Side-chain changes in a minibinder for a Cryptosporidium trafficking protein

The target was the trafficking protein particle complex subunit 2-like protein from Cryptosporidium, and the binder was a minibinder of 92 residues.

Target sequence: MIQVVCISIVDRSNQPLFFRTLENESLDSLHFAVYSALDIIERKASGDAMEGSLDPYLGYLGPAISLSYEYEIYGFLSFSHVKIIVVLQDHPENEIELRNFFHNVYKAYVDSICNPFLLRTIETPKLIGKIDRLISSAREVNIHIDKGQS

Starting binder: SEQKKLLKRVRRAIEEAADNPKGRVIEFMDGDASIIAFIDKDDNAKAYKFSSSGVQRLSAEEFLEYAKNNGVPMDDPDIQLIKEKGVKYDDN

Here is the predicted structure of the unmutated complex.
């Protein structure tokens, strides 16, 4: 189960392409969490740890602390340096599911930019709908409801 | 290794594209592989395929065939640029 609080997509120059929040958390706090994650991603991208990596999934980037909760930030860096940042309610139960989530978000993003120019923003109804479906599917536990109890 | 050197060159190509107000990136998927062309400040293109087996330089013809097969508009000015000028790689 993956409970997404906020998702952000930015281009190589960190210009915002997509931002969606799914919780009643302060937008200022979520934007701060995203900006903090971008700094971490930039350091990873320029550091020896990412040198030669073929895996766009960056994994855990650290906590985001808000007034109401401590969220967990995960990152993805495409080979074109498009960055996807996901703020989660808690750590994922299955990190493979989170990897697949990032991959599918990236696929939805590249499909939405059939014109290959980097856009100032890509918050279209089509892309919002695709990402909302991905978030809903990730929030649904893909484990058994075999007991039907609490 | 050769893959690490190639990835460093890709990172530099991204930086060169970002330094040019007219610099652009064309990216799309072919299956699970990422197909990306970088156009620098001098309108020179480099095109790559990134897959689980590594990074591969593409010829202009290979890149354009991937683009066509994956629904990239072939009348896009950057696609036309690659048709006209091809790709150019620096091996330094």
């Amino acid at each position: 189960m993956i409970q997404v609080v906020c998702i952000s997509i930015v281009d190589r120059s960190n210009q915002p392409l997509f931002f969606r929040t799914l919780e009643n958390e302060s937008l200022d706090s979520l934007h701060f969490a995203v900006y903090s994650a971008l700094d971490i991603i930039e350091r990873k991208a320029s550091g020896d740890a990412m040198e030669g990596s073929l895996d766009p999934y960056l994994g855990y980037l650290g906590p985001a602390i808000s007034l109401s909760y401590e969220y967990e930030i995960y990152g993805f860096l495409s080979f074109s340096h498009v960055k996807i940042i996901v703020v989660l309610q808690d750590h994922p139960e299955n990190e493979i599911e989170l990897r697949n989530f990032f991959h599918n978000v990236y696929k939805a993003y590249v499909d939405s930019i059939c014109n290959p120019f980097l856009l100032r923003t890509i918050e279209t109804p089509k892309l919002i709908g695709k990402i909302d479906r991905l978030i809903s599917s990730a929030r649904e536990v893909n484990i058994h409801i075999d007991k039907g109890q609490s | 290794s050769e893959q690490k050197k190639l990835l460093k060159r890709v990172r530099r190509a991204i930086e060169e594209a970002a330094d040019n107000p007219k610099g652009r990136v064309i990216e799309f998927m072919d299956g699970d592989a990422s197909i990306i062309a970088f156009i620098d400040k001098d309108d020179n293109a480099k095109a790559y395929k990134f897959s689980s087996s590594g990074v591969q330089r593409l010829s202009a013809e290979e890149f354009l065939e991937y683009a066509k097969n994956n629904g990239v508009p072939m009348d896009d000015p950057d696609i036309q640029l690659i048709k006209e000028k091809g790709v150019k790689y620096d091996d330094n």

The site on the target combined loop residues, including Arg12, Leu54, Phe79 and Ser80, with the strand residues Phe76, Ser78 and His81 and a helical surface bearing His103, Tyr106, Lys107, Val110 and Cys114.

All structures and outcomes were computed, not measured, with each effect judged by comparing how a prediction model rated the interfaces. Each candidate was made from the best design so far, called the template, and compared with it.

The first candidate changed Glu15 to Arg and Glu27 to Leu. Glu15, in the binder's first helix, had no stable contact with the target, while Glu27, in its first strand, hydrogen-bonded to target Ser80 and Tyr106. The pair ranked far worse, and the model could not place the binder reliably. Leucine's side chain cannot form hydrogen bonds, which offered one explanation, although the arginine may also have contributed.

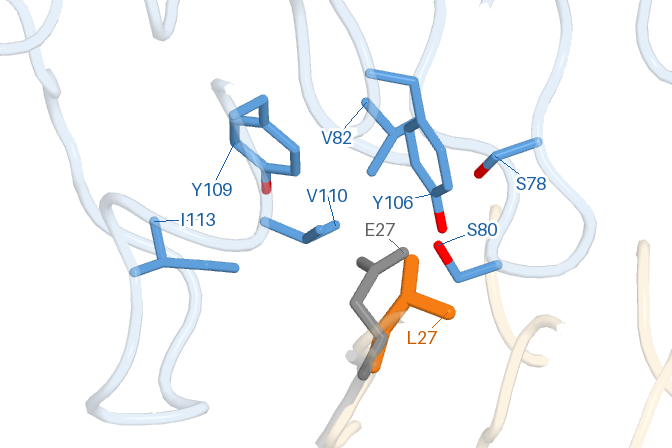
Glu27 to Leu, overlaid on the template's pose near target Ser78, Ser80 and Tyr106, with the old side chain gray, the new one orange and target residues blue. Dashes in these pictures mark polar contacts in a single prediction; only those that persist from model to model count as bonds in the text.

Next came Ser34 to Thr in the binder's second strand, where the serine only grazed target Phe79 and Tyr106. Predicted affinity fell sharply, and no dependable bound structure emerged. Threonine keeps the hydroxyl and adds a methyl group, so the position probably had little room for a branch so close to the backbone.

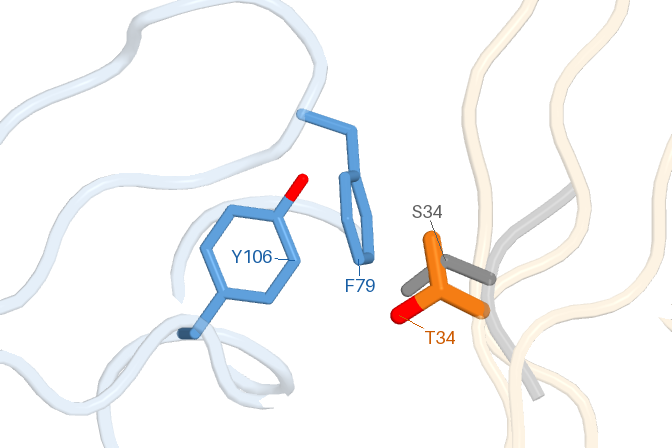
Ser34 to Thr beside target Phe79 and Tyr106.

Another candidate combined Ala18 to Gly with Phe50 to Tyr. Ala18, in the first helix, lightly touched target Arg12, and Phe50, in the third strand, rested against target Phe79. This design ranked worse, with its placement uncertain. Glycine may have loosened the helix, or the tyrosine hydroxyl may have suited a nonpolar contact poorly.

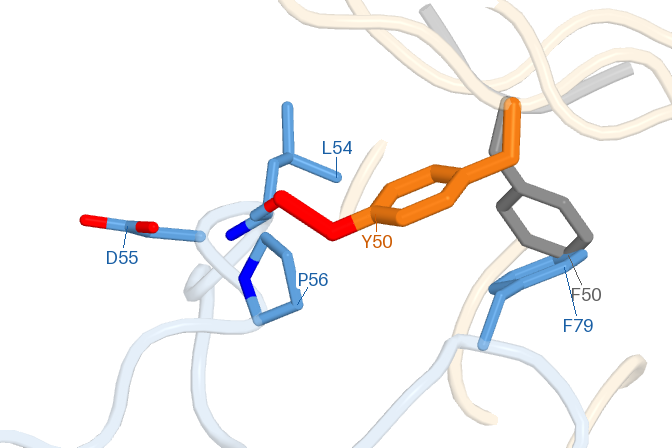
Phe50 to Tyr with target Leu54, Asp55, Pro56 and Phe79.

Ala18 to Leu was then paired with Glu27 to Leu, altering both the light contact with target Arg12 and the residue that hydrogen-bonded to target Ser80 and Tyr106. By the model, this candidate was far less likely to bind. Its contacts could not be read with confidence. It shared the loss of Glu27 with the first candidate, which cast suspicion on that mutation without isolating it.

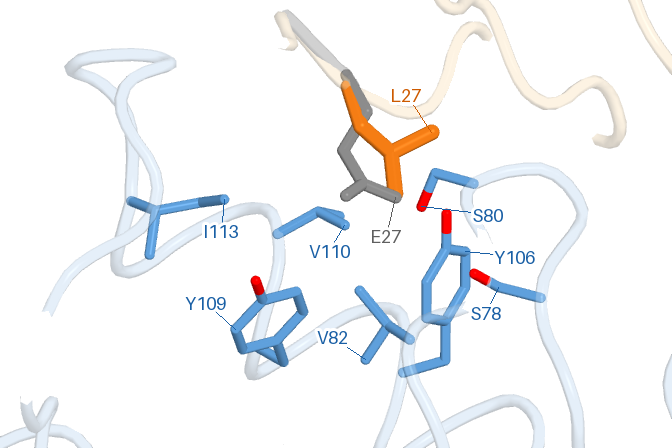
Glu27 to Leu, overlaid on the template's pose among target Ser78, Ser80, Tyr106 and Tyr109.

The following candidate carried Ile26 to Pro in the first strand and Phe38 to Ile in the second. Ile26 had no lasting contact with the target, and Phe38 just brushed target Phe79 and Ser80. It ranked far worse and gave no trustworthy complex. Proline lacks the backbone NH used in strand pairing, so damage to the binder's own sheet was plausible, as was a gap left by the missing ring.

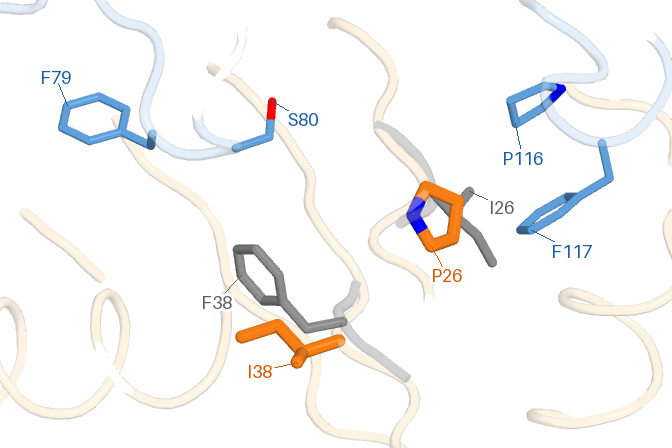
Ile26 to Pro and Phe38 to Ile with target Phe79, Ser80, Pro116 and Phe117.

Ile14 to His was tried alone. This residue of the first helix made slight contact with target Phe79, Ser80 and His81. A large fall in predicted affinity followed, and the binding arrangement was unresolved. A flat, polar imidazole was presumably a poor substitute for an aliphatic side chain where the helix met the target.

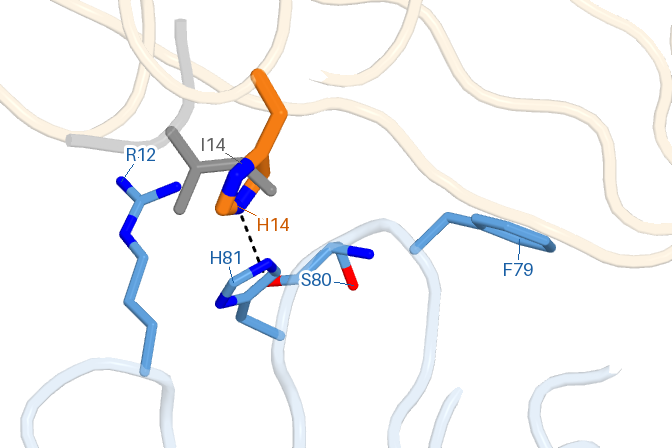
Ile14 to His near target Arg12, Phe79, Ser80 and His81.

In the first strand, Val25 to Met was combined with Glu27 to Arg. Val25 scarcely reached target Ser80, whereas Glu27 hydrogen-bonded to that serine and to target Tyr106. The result ranked far worse, with no reliable docking. Arginine is longer than glutamate and donates hydrogen bonds instead of accepting them, so it probably fitted these partners badly. An effect of the methionine could not be excluded.

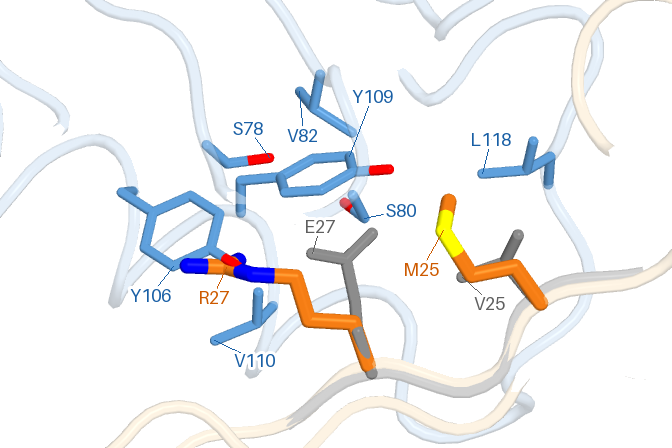
Glu27 to Arg and Val25 to Met, overlaid on the template's pose near target Ser78, Ser80, Tyr106 and Leu118.

Met29 to Thr altered a first-strand residue that lay against Tyr106 and Lys107 on the target's helix. The model rated this candidate much less likely to bind and settled on no clear position for it. The short, branched threonine probably could not reach the surface that methionine had covered.

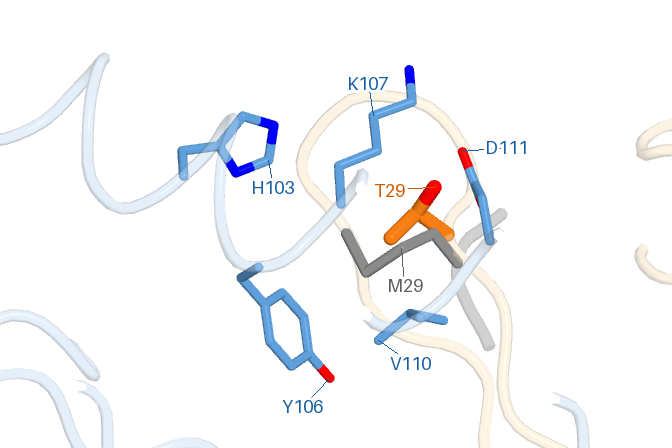
Met29 to Thr facing target His103, Tyr106, Lys107 and Val110.

Met29 to Gln put a side chain of similar length in place of the same methionine, beside target Tyr106 and Lys107. Predicted affinity fell steeply, and the new contacts remained uncertain. Reach alone was apparently insufficient, perhaps because a polar amide is costlier to bury than methionine's thioether.

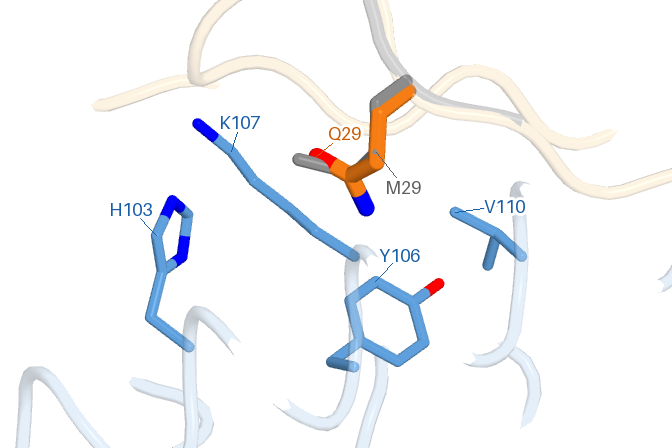
Met29 to Gln, overlaid on the template's pose by target His103, Tyr106, Lys107 and Val110.

Met29 to Tyr brought an aromatic ring to that contact with target Tyr106 and Lys107. It ranked far worse, without a convincing bound structure. Together, the three replacements suggested that this surface favored a side chain that was at once long, nonpolar and flexible.

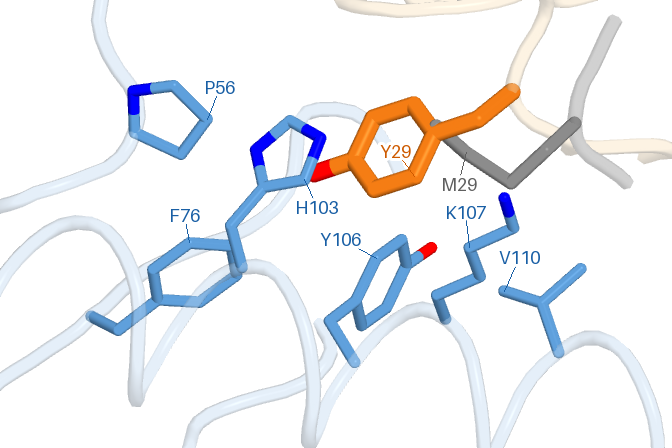
Met29 to Tyr with target Pro56, Phe76, His103, Tyr106 and Lys107.

The next candidate joined Ile14 to Leu with Pro73 to Asp. Ile14 skimmed target Phe79, Ser80 and His81, and Pro73, in a binder loop, sat against target Cys114. By the model, binding became less likely, and the pose was in doubt. Leucine's different branching could have mattered, as could exchanging a rigid, nonpolar ring for a charged group.

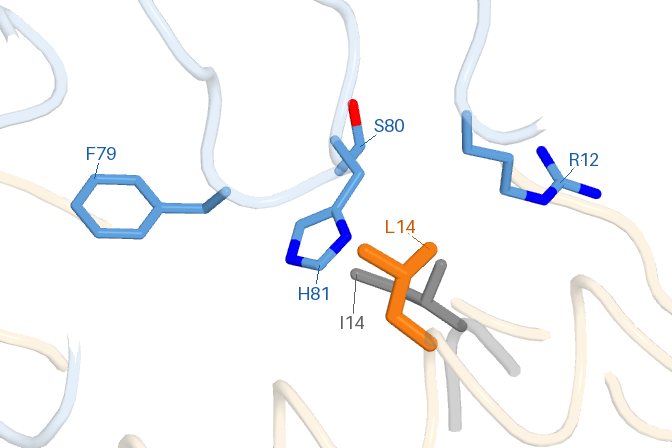
Ile14 to Leu beside target Arg12, Phe79, Ser80 and His81.

Phe28 to Trp enlarged a first-strand residue that made only a glancing contact with target Val110. Predicted affinity fell. There were no reliable contacts to explain this, although the larger ring may have disturbed the strand between binder residues Glu27 and Met29.

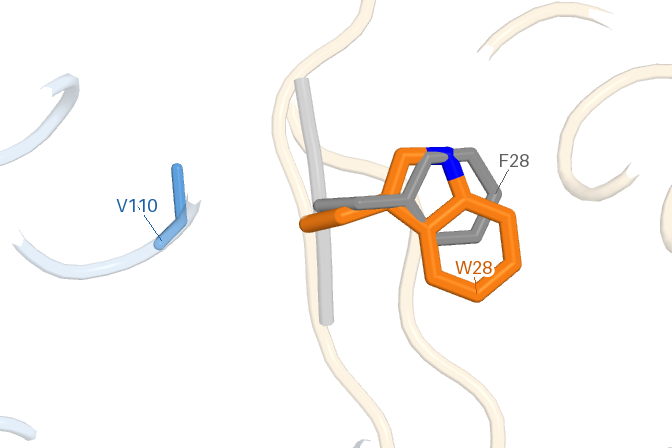
Phe28 to Trp, overlaid on the template's pose next to target Val110.

Ile36 to Ser and Phe50 to Met were made together. Ile36, in the second strand, packed against target Phe79 and Ser80, and Phe50 met the same phenylalanine from the third strand. The candidate ranked far worse and could not be positioned with confidence, leaving the starting design as the template. Both mutations removed nonpolar bulk, which may have weakened the seat for target Phe79 or the binder's own fold.

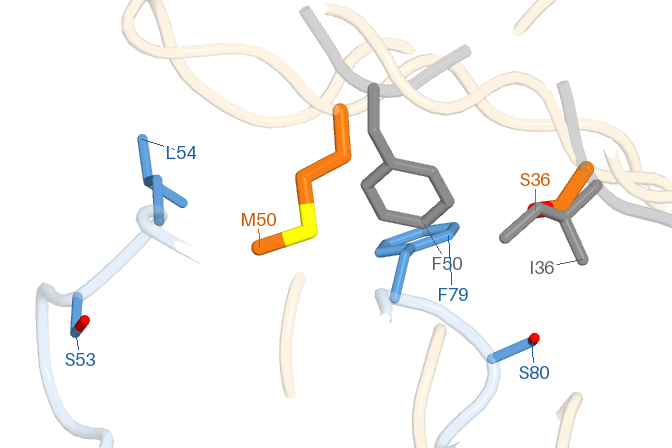
Phe50 to Met and Ile36 to Ser with target Ser53, Leu54, Phe79 and Ser80.

Glu15 to Asp shortened an acidic side chain in the first helix that had no steady partner on the target. Predicted affinity rose greatly, and this candidate became the template. Asp15 hydrogen-bonded to target His81 and packed against it. Elsewhere, binder Glu27 gained packing against target Tyr106, while binder Pro73 lost its contact with target Cys114. In this pose, the shorter side chain probably held its carboxylate at a suitable distance from the histidine.

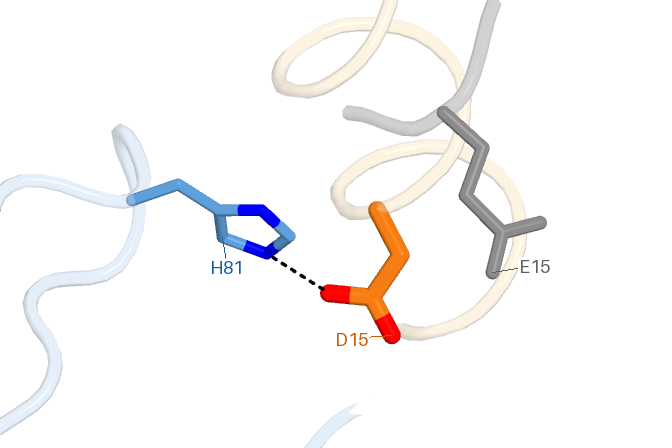
Glu15 to Asp beside target His81, with the earlier binder overlaid on the new pose.

From that template, Asp15 to Glu was combined with Val72 to Ile. Asp15 had been engaged with target His81, while Val72, in a binder loop, had no persistent target contact. The candidate ranked better, and both mutations were carried forward. The binder shifted on the target, with Ile72 lightly touching target Val110 and Cys114. Glu15 kept the hydrogen bond to target His81 and packed against both that histidine and target Arg12.

Other contacts moved too. Binder Asp19 traded its hydrogen bond to target His81 for a salt bridge with target Arg12, binder Ile14 settled against target Ser80, and binder Glu27 gained a hydrogen bond to target Ser78. Binder Ala18 lost a backbone hydrogen bond to target Arg12 and its packing against target His81. Because Glu15 was restored, this design differed from the start only by Val72 to Ile, which therefore accounted for its advantage over the start. The isoleucine's faint contacts hardly explained that gain, so it may have acted by favoring the shifted pose.

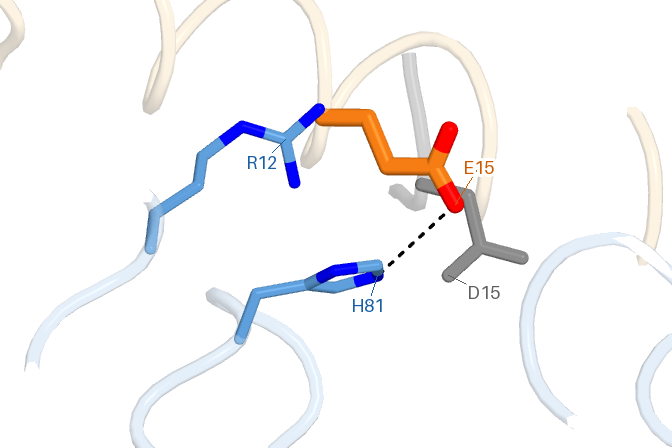
Asp15 to Glu with target Arg12 and His81.

Ala18 to Leu and Phe50 to Leu were then introduced together. In the template, Ala18 only brushed target Arg12 and Ser80, and Phe50 lay against target Leu54 and Phe79. By the model, this candidate was more likely to bind, and it became the template. Leu18 packed against target Arg12 and Ser80, while Leu50 kept the partners of the ring it replaced. Binder Glu15 went from packing against target Arg12 to forming a salt bridge with it, and binder Ile36 lost its packing against target Phe79.

Leu18 plausibly filled space that alanine had left open, but the credit could not be divided between the mutations. The same Leu18 had appeared earlier, on a different template, in a candidate that ranked far worse, a reminder that a poor pair need not mean two poor mutations.

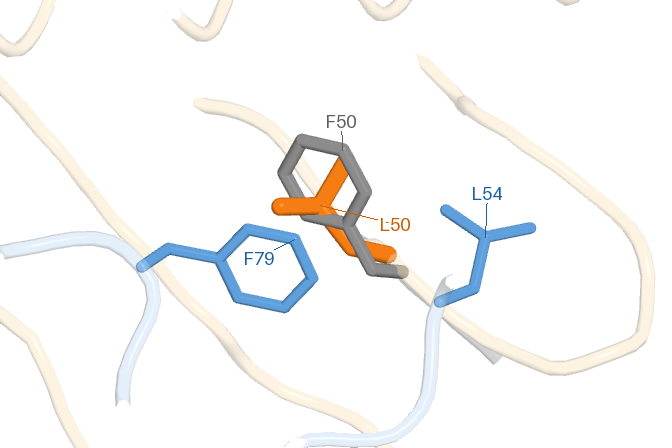
Phe50 to Leu against target Leu54 and Phe79.

This last candidate was the best overall. It ranked far better than the start and had a confidently predicted interface, with net mutations of Ala18 to Leu, Phe50 to Leu and Val72 to Ile.

Final binder: SEQKKLLKRVRRAIEEALDNPKGRVIEFMDGDASIIAFIDKDDNAKAYKLSSSGVQRLSAEEFLEYAKNNGIPMDDPDIQLIKEKGVKYDDN

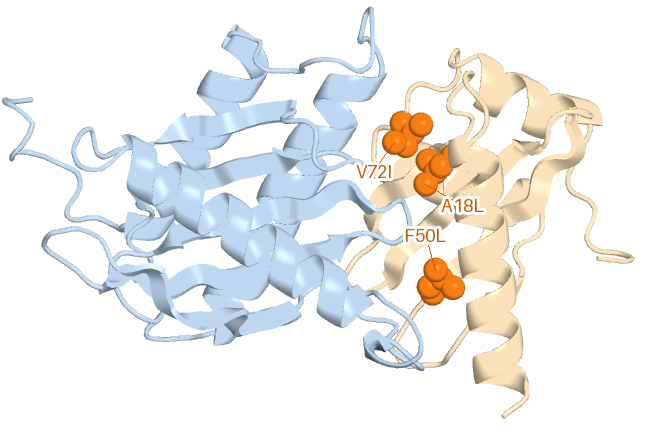
The whole final complex, with the target pale blue, the binder pale orange and the changed side chains Leu18, Leu50 and Ile72 as orange spheres.

The predictions favored a binder with well-placed acidic side chains. In the final model, binder Glu27 hydrogen-bonded to target Ser78 and Ser80 and to the backbone of target Phe79 and Ser80. Binder Glu15 and Asp19 formed salt bridges with target Arg12, and Glu15 also hydrogen-bonded to target His81, a role aspartate had filled in another pose.

They also favored close, mostly nonpolar packing. Target Phe79 was surrounded by binder Ile14, Leu50, Arg11, Glu27 and the small Ser34, while binder Leu7 and Leu50 covered target Leu54, and binder Leu18 met target Arg12 and Ser80. The binder's flexible Met29 lay across target Pro56, Phe76, His103 and Tyr106. In the binder's loop, Pro73 again touched target Cys114, and isoleucine was preferred to valine at position 72.

By the model, the clearest things to avoid in the binder were a short, polar or aromatic replacement for Met29, a branch at Ser34, histidine at position 14 and a larger ring at Phe28. Replacing Glu27, putting proline in the first strand and trimming Ile36 to serine also appeared unfavorable, though each was tested only alongside another mutation.